# A nanobody against a YbaB/EbfC family protein

An arginine on one helix of the target, with an aspartate one turn before it and leucine one turn after, marked the middle of the site. The target was a YbaB/EbfC family nucleoid-associated protein from Planctomycetota, possibly one domain of it. All structures and changes in binding described here were computed, not measured.

Target sequence: MFDKLKAATQMAGMLKDLPKLQAKVEEVRARLAHTKVEGSSGGGAVKAVAFCDMRIDSVMLDPSVFRGLSSGSDADRAYANRLVADAVNDALTRARALMADEVGRAASDSGINLPAGLIDKFT

Starting nanobody: QVQLQESGGGLVQPGGSLRLSCAASGSISSFLKMGWYRQPPGKQREWVATITSSGRLSYADSVKGRFAISRDNAKNTVYLQMNDLKPEDTAVYYCNAEGYFGDSWGQGTQVTVSS

Predicted complex (target, then binder):
């Protein structure tokens, strides 16, 4: 079976579309430049807002997190710190996913076909 | 914003079963994932189960083998089948949907496991 020939044909198609894809990525990036996404951790106890350019806008802690810190224990501090990190990473994950989804949608609307993993390289 | 409504809670004896439903006001296929959280009396809300848009399932260790999450995209509903219920499963159960722009939460349904 000649799977290498199929792969070569797909690669040639991708190379032909690269300039169009790069233009679409910049169009999407410009459109999403100030778009905010929100992630969370601890069942909503911590929320984080990220821009689609991967900057963090804000982190918001529910009062229950502060009450959990009143004991002063190292374990409670470590848990709270983990919740903050988890919320921030969740927000960044959602921002990256939105960018990839919008690039994929824009590429599809323009007739550009991409393997699933390549969108991340351009965003 | 999509609204979520839980149902199916109630009082049940240890070893019993309940099926929770979460009806969404819009298409559930557009969310990144949906799931269930619970808040036991006097405790923080804790994660129970998740189903992703692709259908991948995940469970908290405390419920593995006893609870099953599923969905029906045509009915825009997510289910939690809870078997072999224990007193420590007593909680308000919340449906959750995660989107790019934040989470949606239901109002909760009480599950009480008591003899």
């Amino acid at each position: 079976m000649f799977d290498k020939l199929k792969a070569a044909t797909q690669m040639a198609g991708m190379l032909k579309d690269l300039p169009k894809l790069q233009a679409k990525v910049e169009e999407v990036r410009a459109r999403l430049a100030h778009t905010k996404v929100e992630g969370s951790s601890g069942g909503g106890a911590v929320k984080a807002v990220a821009f689609c350019d991967m900057r963090i806008d804000s982190v918001m802690l529910d009062p229950s997190v502060f009450r959990g810190l009143s004991s002063g224990s190292d374990a409670d501090r470590a848990y709270a710190n983990r919740l903050v990190a988890d919320a921030v990473n969740d927000a960044l994950t959602r921002a990256r996913a939105l960018m990839a989804d919008e690039v994929g949608r824009a590429a599809s609307d323009s007739g550009i076909n991409l393997p699933a993993g390549l969108i991340d390289k351009f965003t | 914003q999509v609204q979520l409504q839980e149902s199916g809670g109630g009082l049940v004896q240890p070893g019993g079963s309940l099926r929770l439903s979460c009806a969404a006001s819009g298409s559930i296929s557009s969310f990144l994932k949906m799931g269930w959280y619970r808040q036991p009396p006097g405790k923080q809300r804790e994660w129970v189960a998740t189903i992703t848009s692709s259908g991948r399932l995940s469970y908290a260790d405390s419920v593995k083998g006893r609870f099953a999450i599923s969905r029906d995209n045509a009915k825009n509903t997510v289910y939690l089948q809870m078997n072999d219920l224990k007193p420590e499963d007593t909680a308000v159960y919340y449906c959750n949907a995660e989107g790019y722009f934040g989470d949606s939460w239901g109002q909760g349904t009480q599950v009480t496991v008591s003899s």

Numbering runs sequentially along each chain, without an antibody scheme. Every swap was in the nanobody, and each mutant was compared with its parent, the best design up to that point.

## CDR3 and the target's central helix

The first mutant was E98R/F101L/G102R. E98 had formed a salt bridge with target R94 while lying near the like-charged D90, F101 had rested on target L98, and G102 had grazed target E38 and R94. When it came to this trio, predicted binding got worse. No reliable placement emerged. Added positive charge near R94 may have hurt, but no single swap could be blamed.

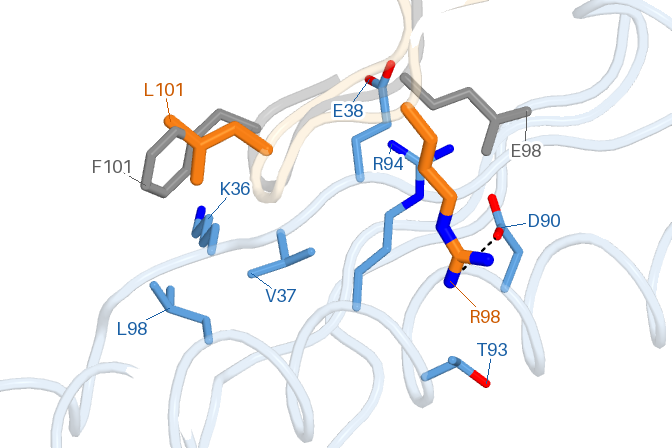
F101L and E98R near target E38, D90, R94 and L98, with old side chains gray, new ones orange and target residues blue. Throughout, dashed lines are the polar contacts of just the one model drawn; some don't hold up in repeat predictions, and the text doesn't count them.

G99K put a long, charged side chain on a glycine whose backbone had hydrogen-bonded to target R94. Against the parent, the prediction was worse. The mutant could not be docked with confidence, perhaps because a side chain crowded this close backbone approach.

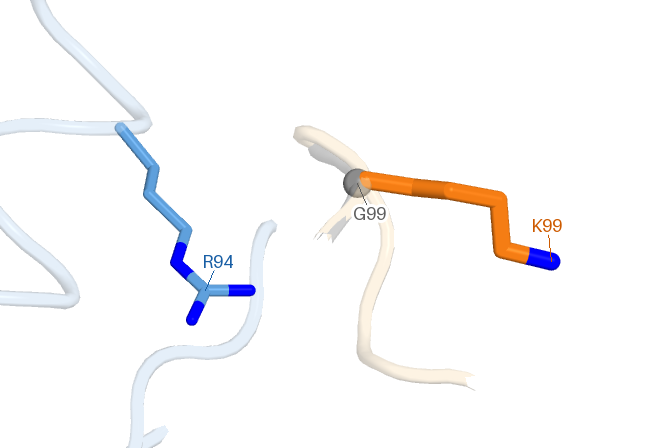
G99K, laid onto the parent's pose, beside target R94.

F101Y added a hydroxyl to the ring that rested on target L98. The modeled complex suggested tighter binding, and this mutant became the parent. Y101 kept the L98 contact and gained no clear new one, so the contacts did not explain the improvement.

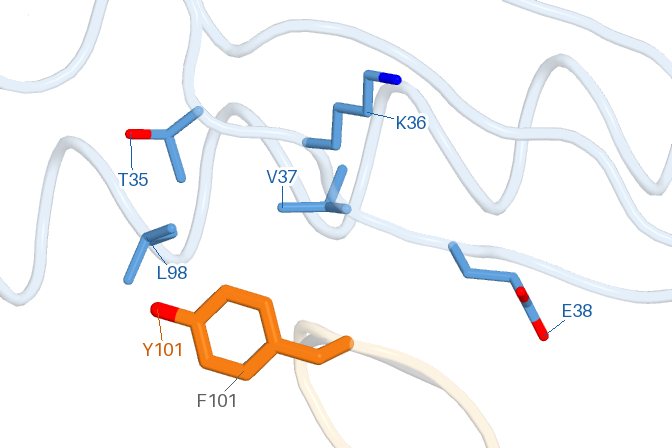
F101Y with target T35, K36, V37, E38 and L98.

Y100R replaced a tyrosine that lay against target A97 and L98, hydrogen-bonded to the A97 backbone and paired backbone to backbone with target E38. With this swap, predicted binding got far worse. The complex had no dependable pose. In this parent, arginine apparently could not take over the ring's seat on the helix.

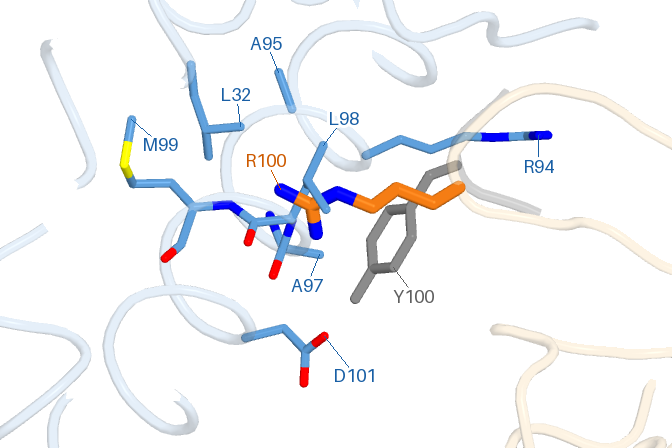
Y100R, laid onto the parent's pose, near target R94, A97, L98 and D101.

D103Y removed an aspartate that had a hydrogen bond to target S40 and a salt bridge to target R94. The mutant was computed to be far worse than its parent. Its placement was uncertain. A bulky, neutral ring cannot replace a carboxylate's ion pair, which likely accounted for the loss.

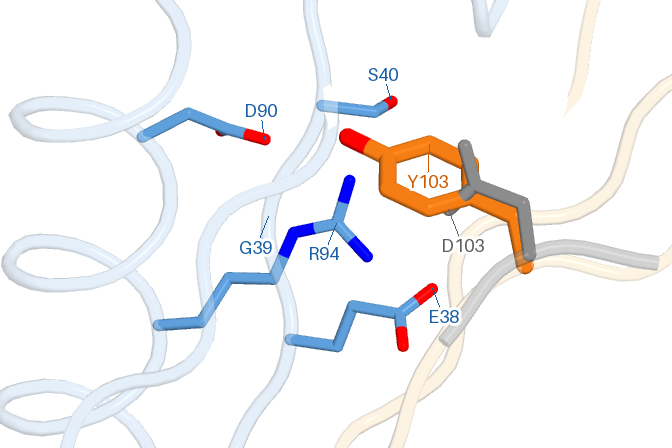
D103Y, laid onto the parent's pose, near target S40, D90 and R94.

E98G stripped away the glutamate that lay along target R94 and salt-bridged it, close to target D90. The model suggested that binding tightened, and the swap was carried forward. G98 only brushed R94, but the nanobody's K33 now formed a salt bridge with D90, despite sitting near the positive R94. Removing the glutamate probably relieved repulsion from D90 and made room for the lysine. A salt bridge can be worth giving up when its acid also faces another acid.

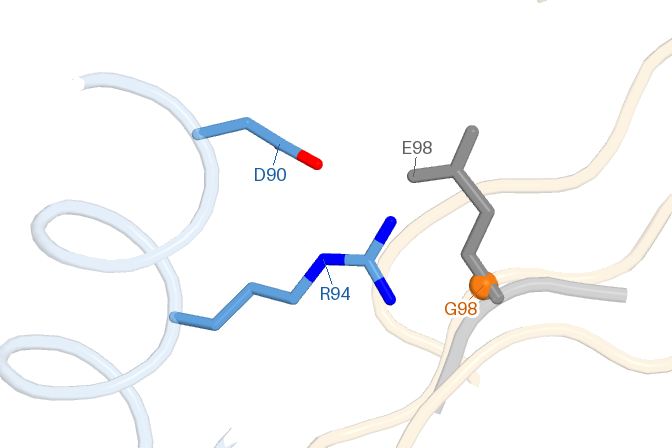
E98G with target D90 and R94.

## Nonpolar contacts and the neighboring CDR2

L32G removed the CDR1 leucine side chain that leaned on target R94. Here, predicted binding got far worse. No convincing pose remained. An arginine's stem offers a nonpolar surface, and glycine presumably left it uncovered while also loosening the loop.

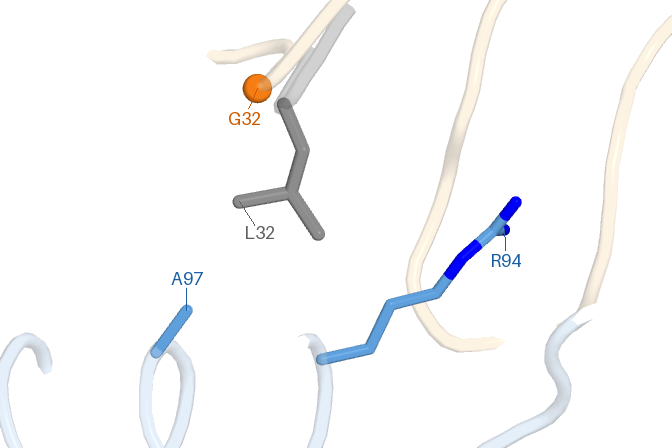
L32G, laid onto the parent's pose, near target R94 and A97.

Y101Q exchanged the ring lying on target L98 for a flexible amide. Set beside the parent, it was predicted to be far worse. The model could not settle on a placement. Since phenylalanine and tyrosine had both served here, a broad aromatic face seemed to matter more than polarity alone.

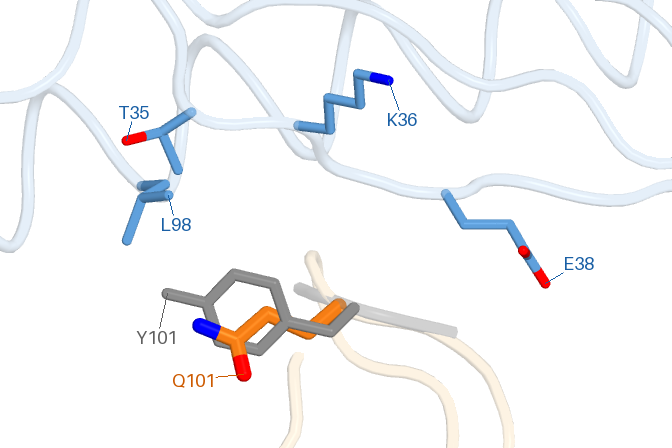
Y101Q, laid onto the parent's pose, near target T35, K36, E38 and L98.

S54R lengthened a CDR2 residue that had no consistent contact with the target. The modeled complex suggested essentially unchanged binding, and the parent was retained. The arginine found no steady partner either, which probably explained the lack of effect.

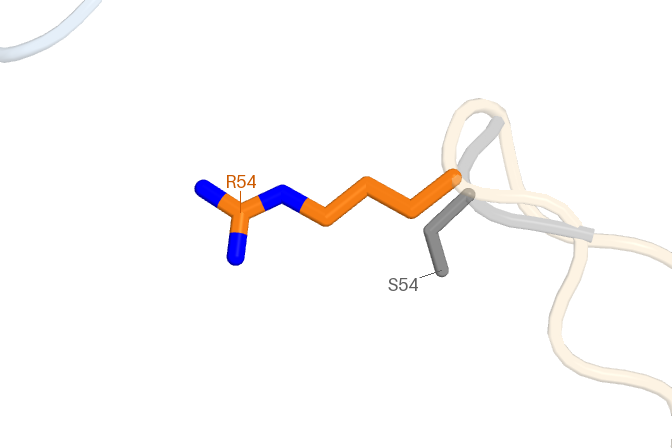
S54R, with no target residue close enough to be drawn.

L32P put proline in place of the leucine against target R94. For this swap, predicted binding got far worse. P32 still touched R94 and also reached target A97, so the contacts did not account for the drop. Proline may have distorted CDR1, or been too short to cover the surface as leucine did.

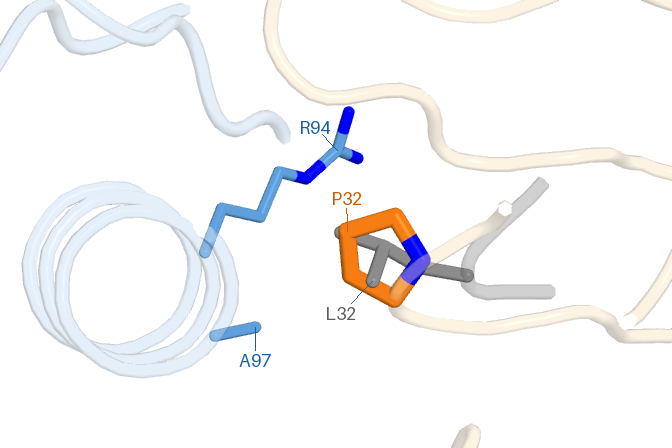
L32P with target R94 and A97.

## The surroundings of target D90 and R94

K33Q neutralized the CDR1 lysine that paired with target D90 and sat near target R94. Relative to the parent, the computed result was far worse. No trustworthy pose was found. The salt bridge to D90 apparently outweighed any repulsion from R94.

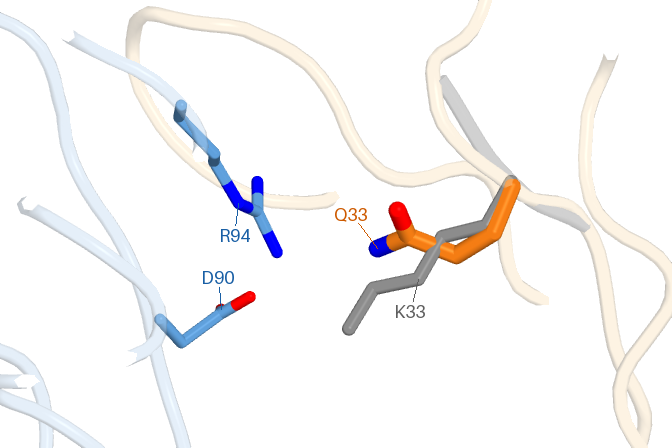
K33Q, laid onto the parent's pose, with target D90 and R94.

K33Q/Y100D/G102S changed that same lysine, the tyrosine that met target E38, A97 and L98, and the glycine skimming target E38 and R94. Modeling suggested far looser binding. The placement was again unreliable. K33Q alone had been enough for such a loss, so little could be learned about the other two swaps.

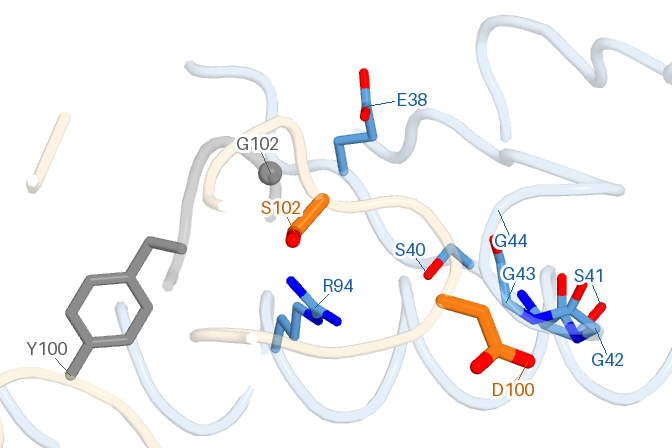
Y100D and G102S, laid onto the parent's pose, near target E38, S40 and R94.

G99V placed a branched side chain on the glycine whose backbone bonded to target R94. In this case, predicted binding got far worse. The mutant lacked a credible pose. Both a long charged residue and a compact nonpolar one had now fared poorly here, suggesting a need for glycine's small size or backbone freedom.

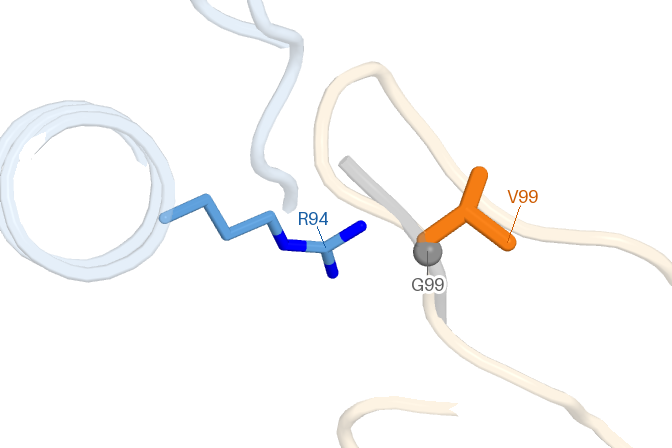
G99V, laid onto the parent's pose, beside target R94.

G98V added bulk where glycine had only lightly met target R94. Compared with the parent, the forecast was far worse. The docking was uncertain. Valine carries no charge, so its branching may have strained the loop or crowded the space K33 used to reach target D90.

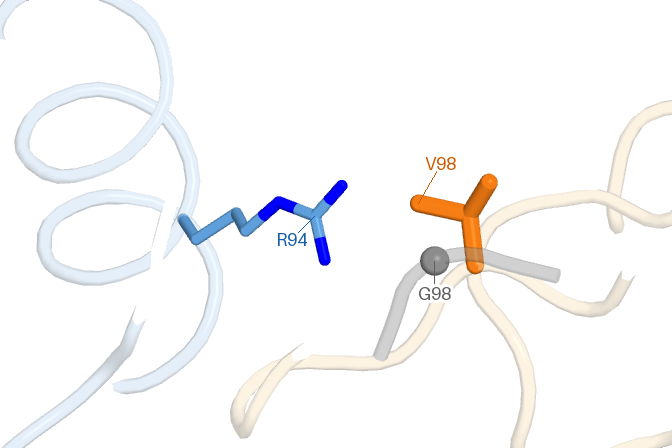
G98V beside target R94.

## The target's strand edge and the helix around D101

F31L/S54R/Y100R touched all three CDRs. F31 and S54 had no steady target contacts, while Y100 lay on target A97 and L98 and paired with the backbone of target E38. The modeled complex suggested tighter binding, and the triple mutant became the parent.

The nanobody shifted its pose. R100 kept the E38 backbone pairing, hydrogen-bonded to the backbone of target K36 and lay against target V37 and L98. R54 reached target A100 and D101, while L31 stayed without a steady partner. The nanobody's L32 spread onto target A97 and L98, and K33 settled against R94. Framework Y37 and W105 left target G43.

S54R alone had been neutral, and Y100R alone had been far worse in a parent that still carried E98. The new pose probably gave both arginines somewhere useful to go, though no single swap could be credited.

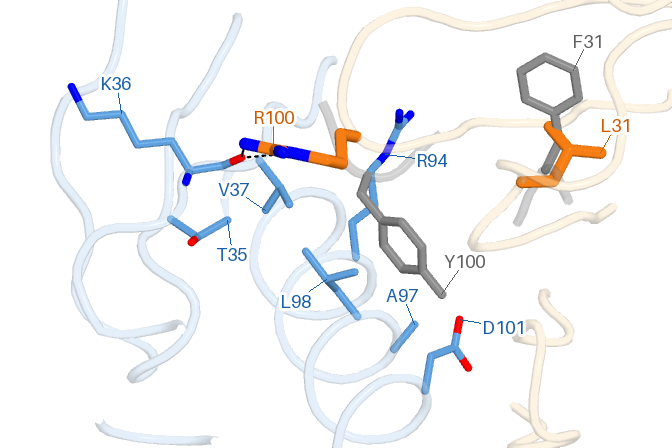
Y100R and F31L near target K36, V37, R94, A97, L98 and D101.

R54K kept the positive charge on the residue lying against target A100 and D101. With lysine there, predicted binding got far worse. No firm pose was obtained. Charge alone seemed insufficient, and the shifted pose may have depended on arginine's longer reach and flat guanidinium group.

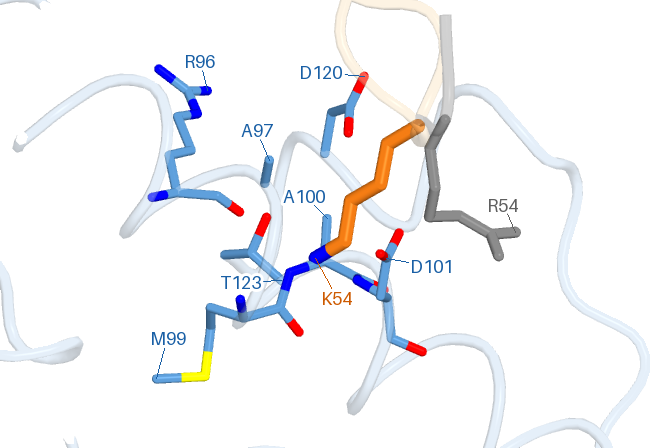
R54K, laid onto the parent's pose, near target R96, A97, A100 and D101.

## What the target wants from a binder

The best design carried F31L/S54R/E98G/Y100R/F101Y. It was predicted to bind far better than the starting nanobody, with moderate confidence in the modeled interface.

Best design: QVQLQESGGGLVQPGGSLRLSCAASGSISSLLKMGWYRQPPGKQREWVATITSRGRLSYADSVKGRFAISRDNAKNTVYLQMNDLKPEDTAVYYCNAGGRYGDSWGQGTQVTVSS

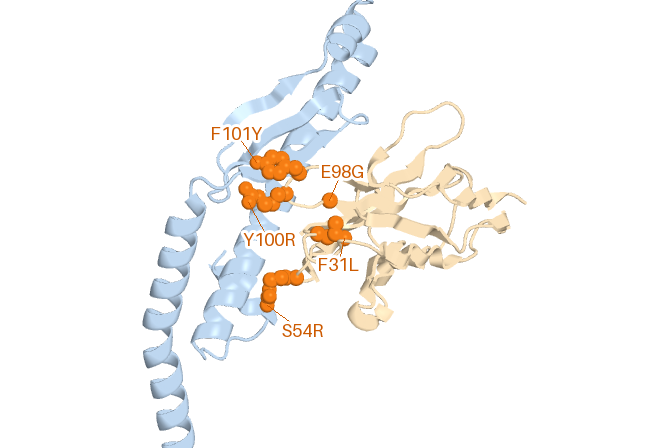
The whole final complex, with the target pale blue, the nanobody pale orange and side chains that differ from the start as orange spheres.

The predictions favored surrounding target R94 with several kinds of partner: an acid at nanobody position 103 that also bonded to target S40, backbone hydrogen bonds from glycines 99 and 102, and leucine 32 covering its stem along with target A97 and L98. Target D90 was best served by lysine at position 33, with glycine at 98 apparently leaving it room.

Along the target strand from K36 to E38, they favored backbone pairing through position 100 and an aromatic residue at 101, preferably tyrosine, which ended up against E38. Arginines at 100 and 54 were favored only in the combination that shifted the pose, where R54 met target A100 and D101. Nanobody Q44 and S53 also hydrogen-bonded to target Y79 and D101, respectively, but neither was tested.

The predictions argued against glutamate or valine at 98, adding a side chain at 99, glycine or proline at 32, removing the charge at 33 or 103, glutamine at 101, and treating lysine as a substitute for arginine at 54.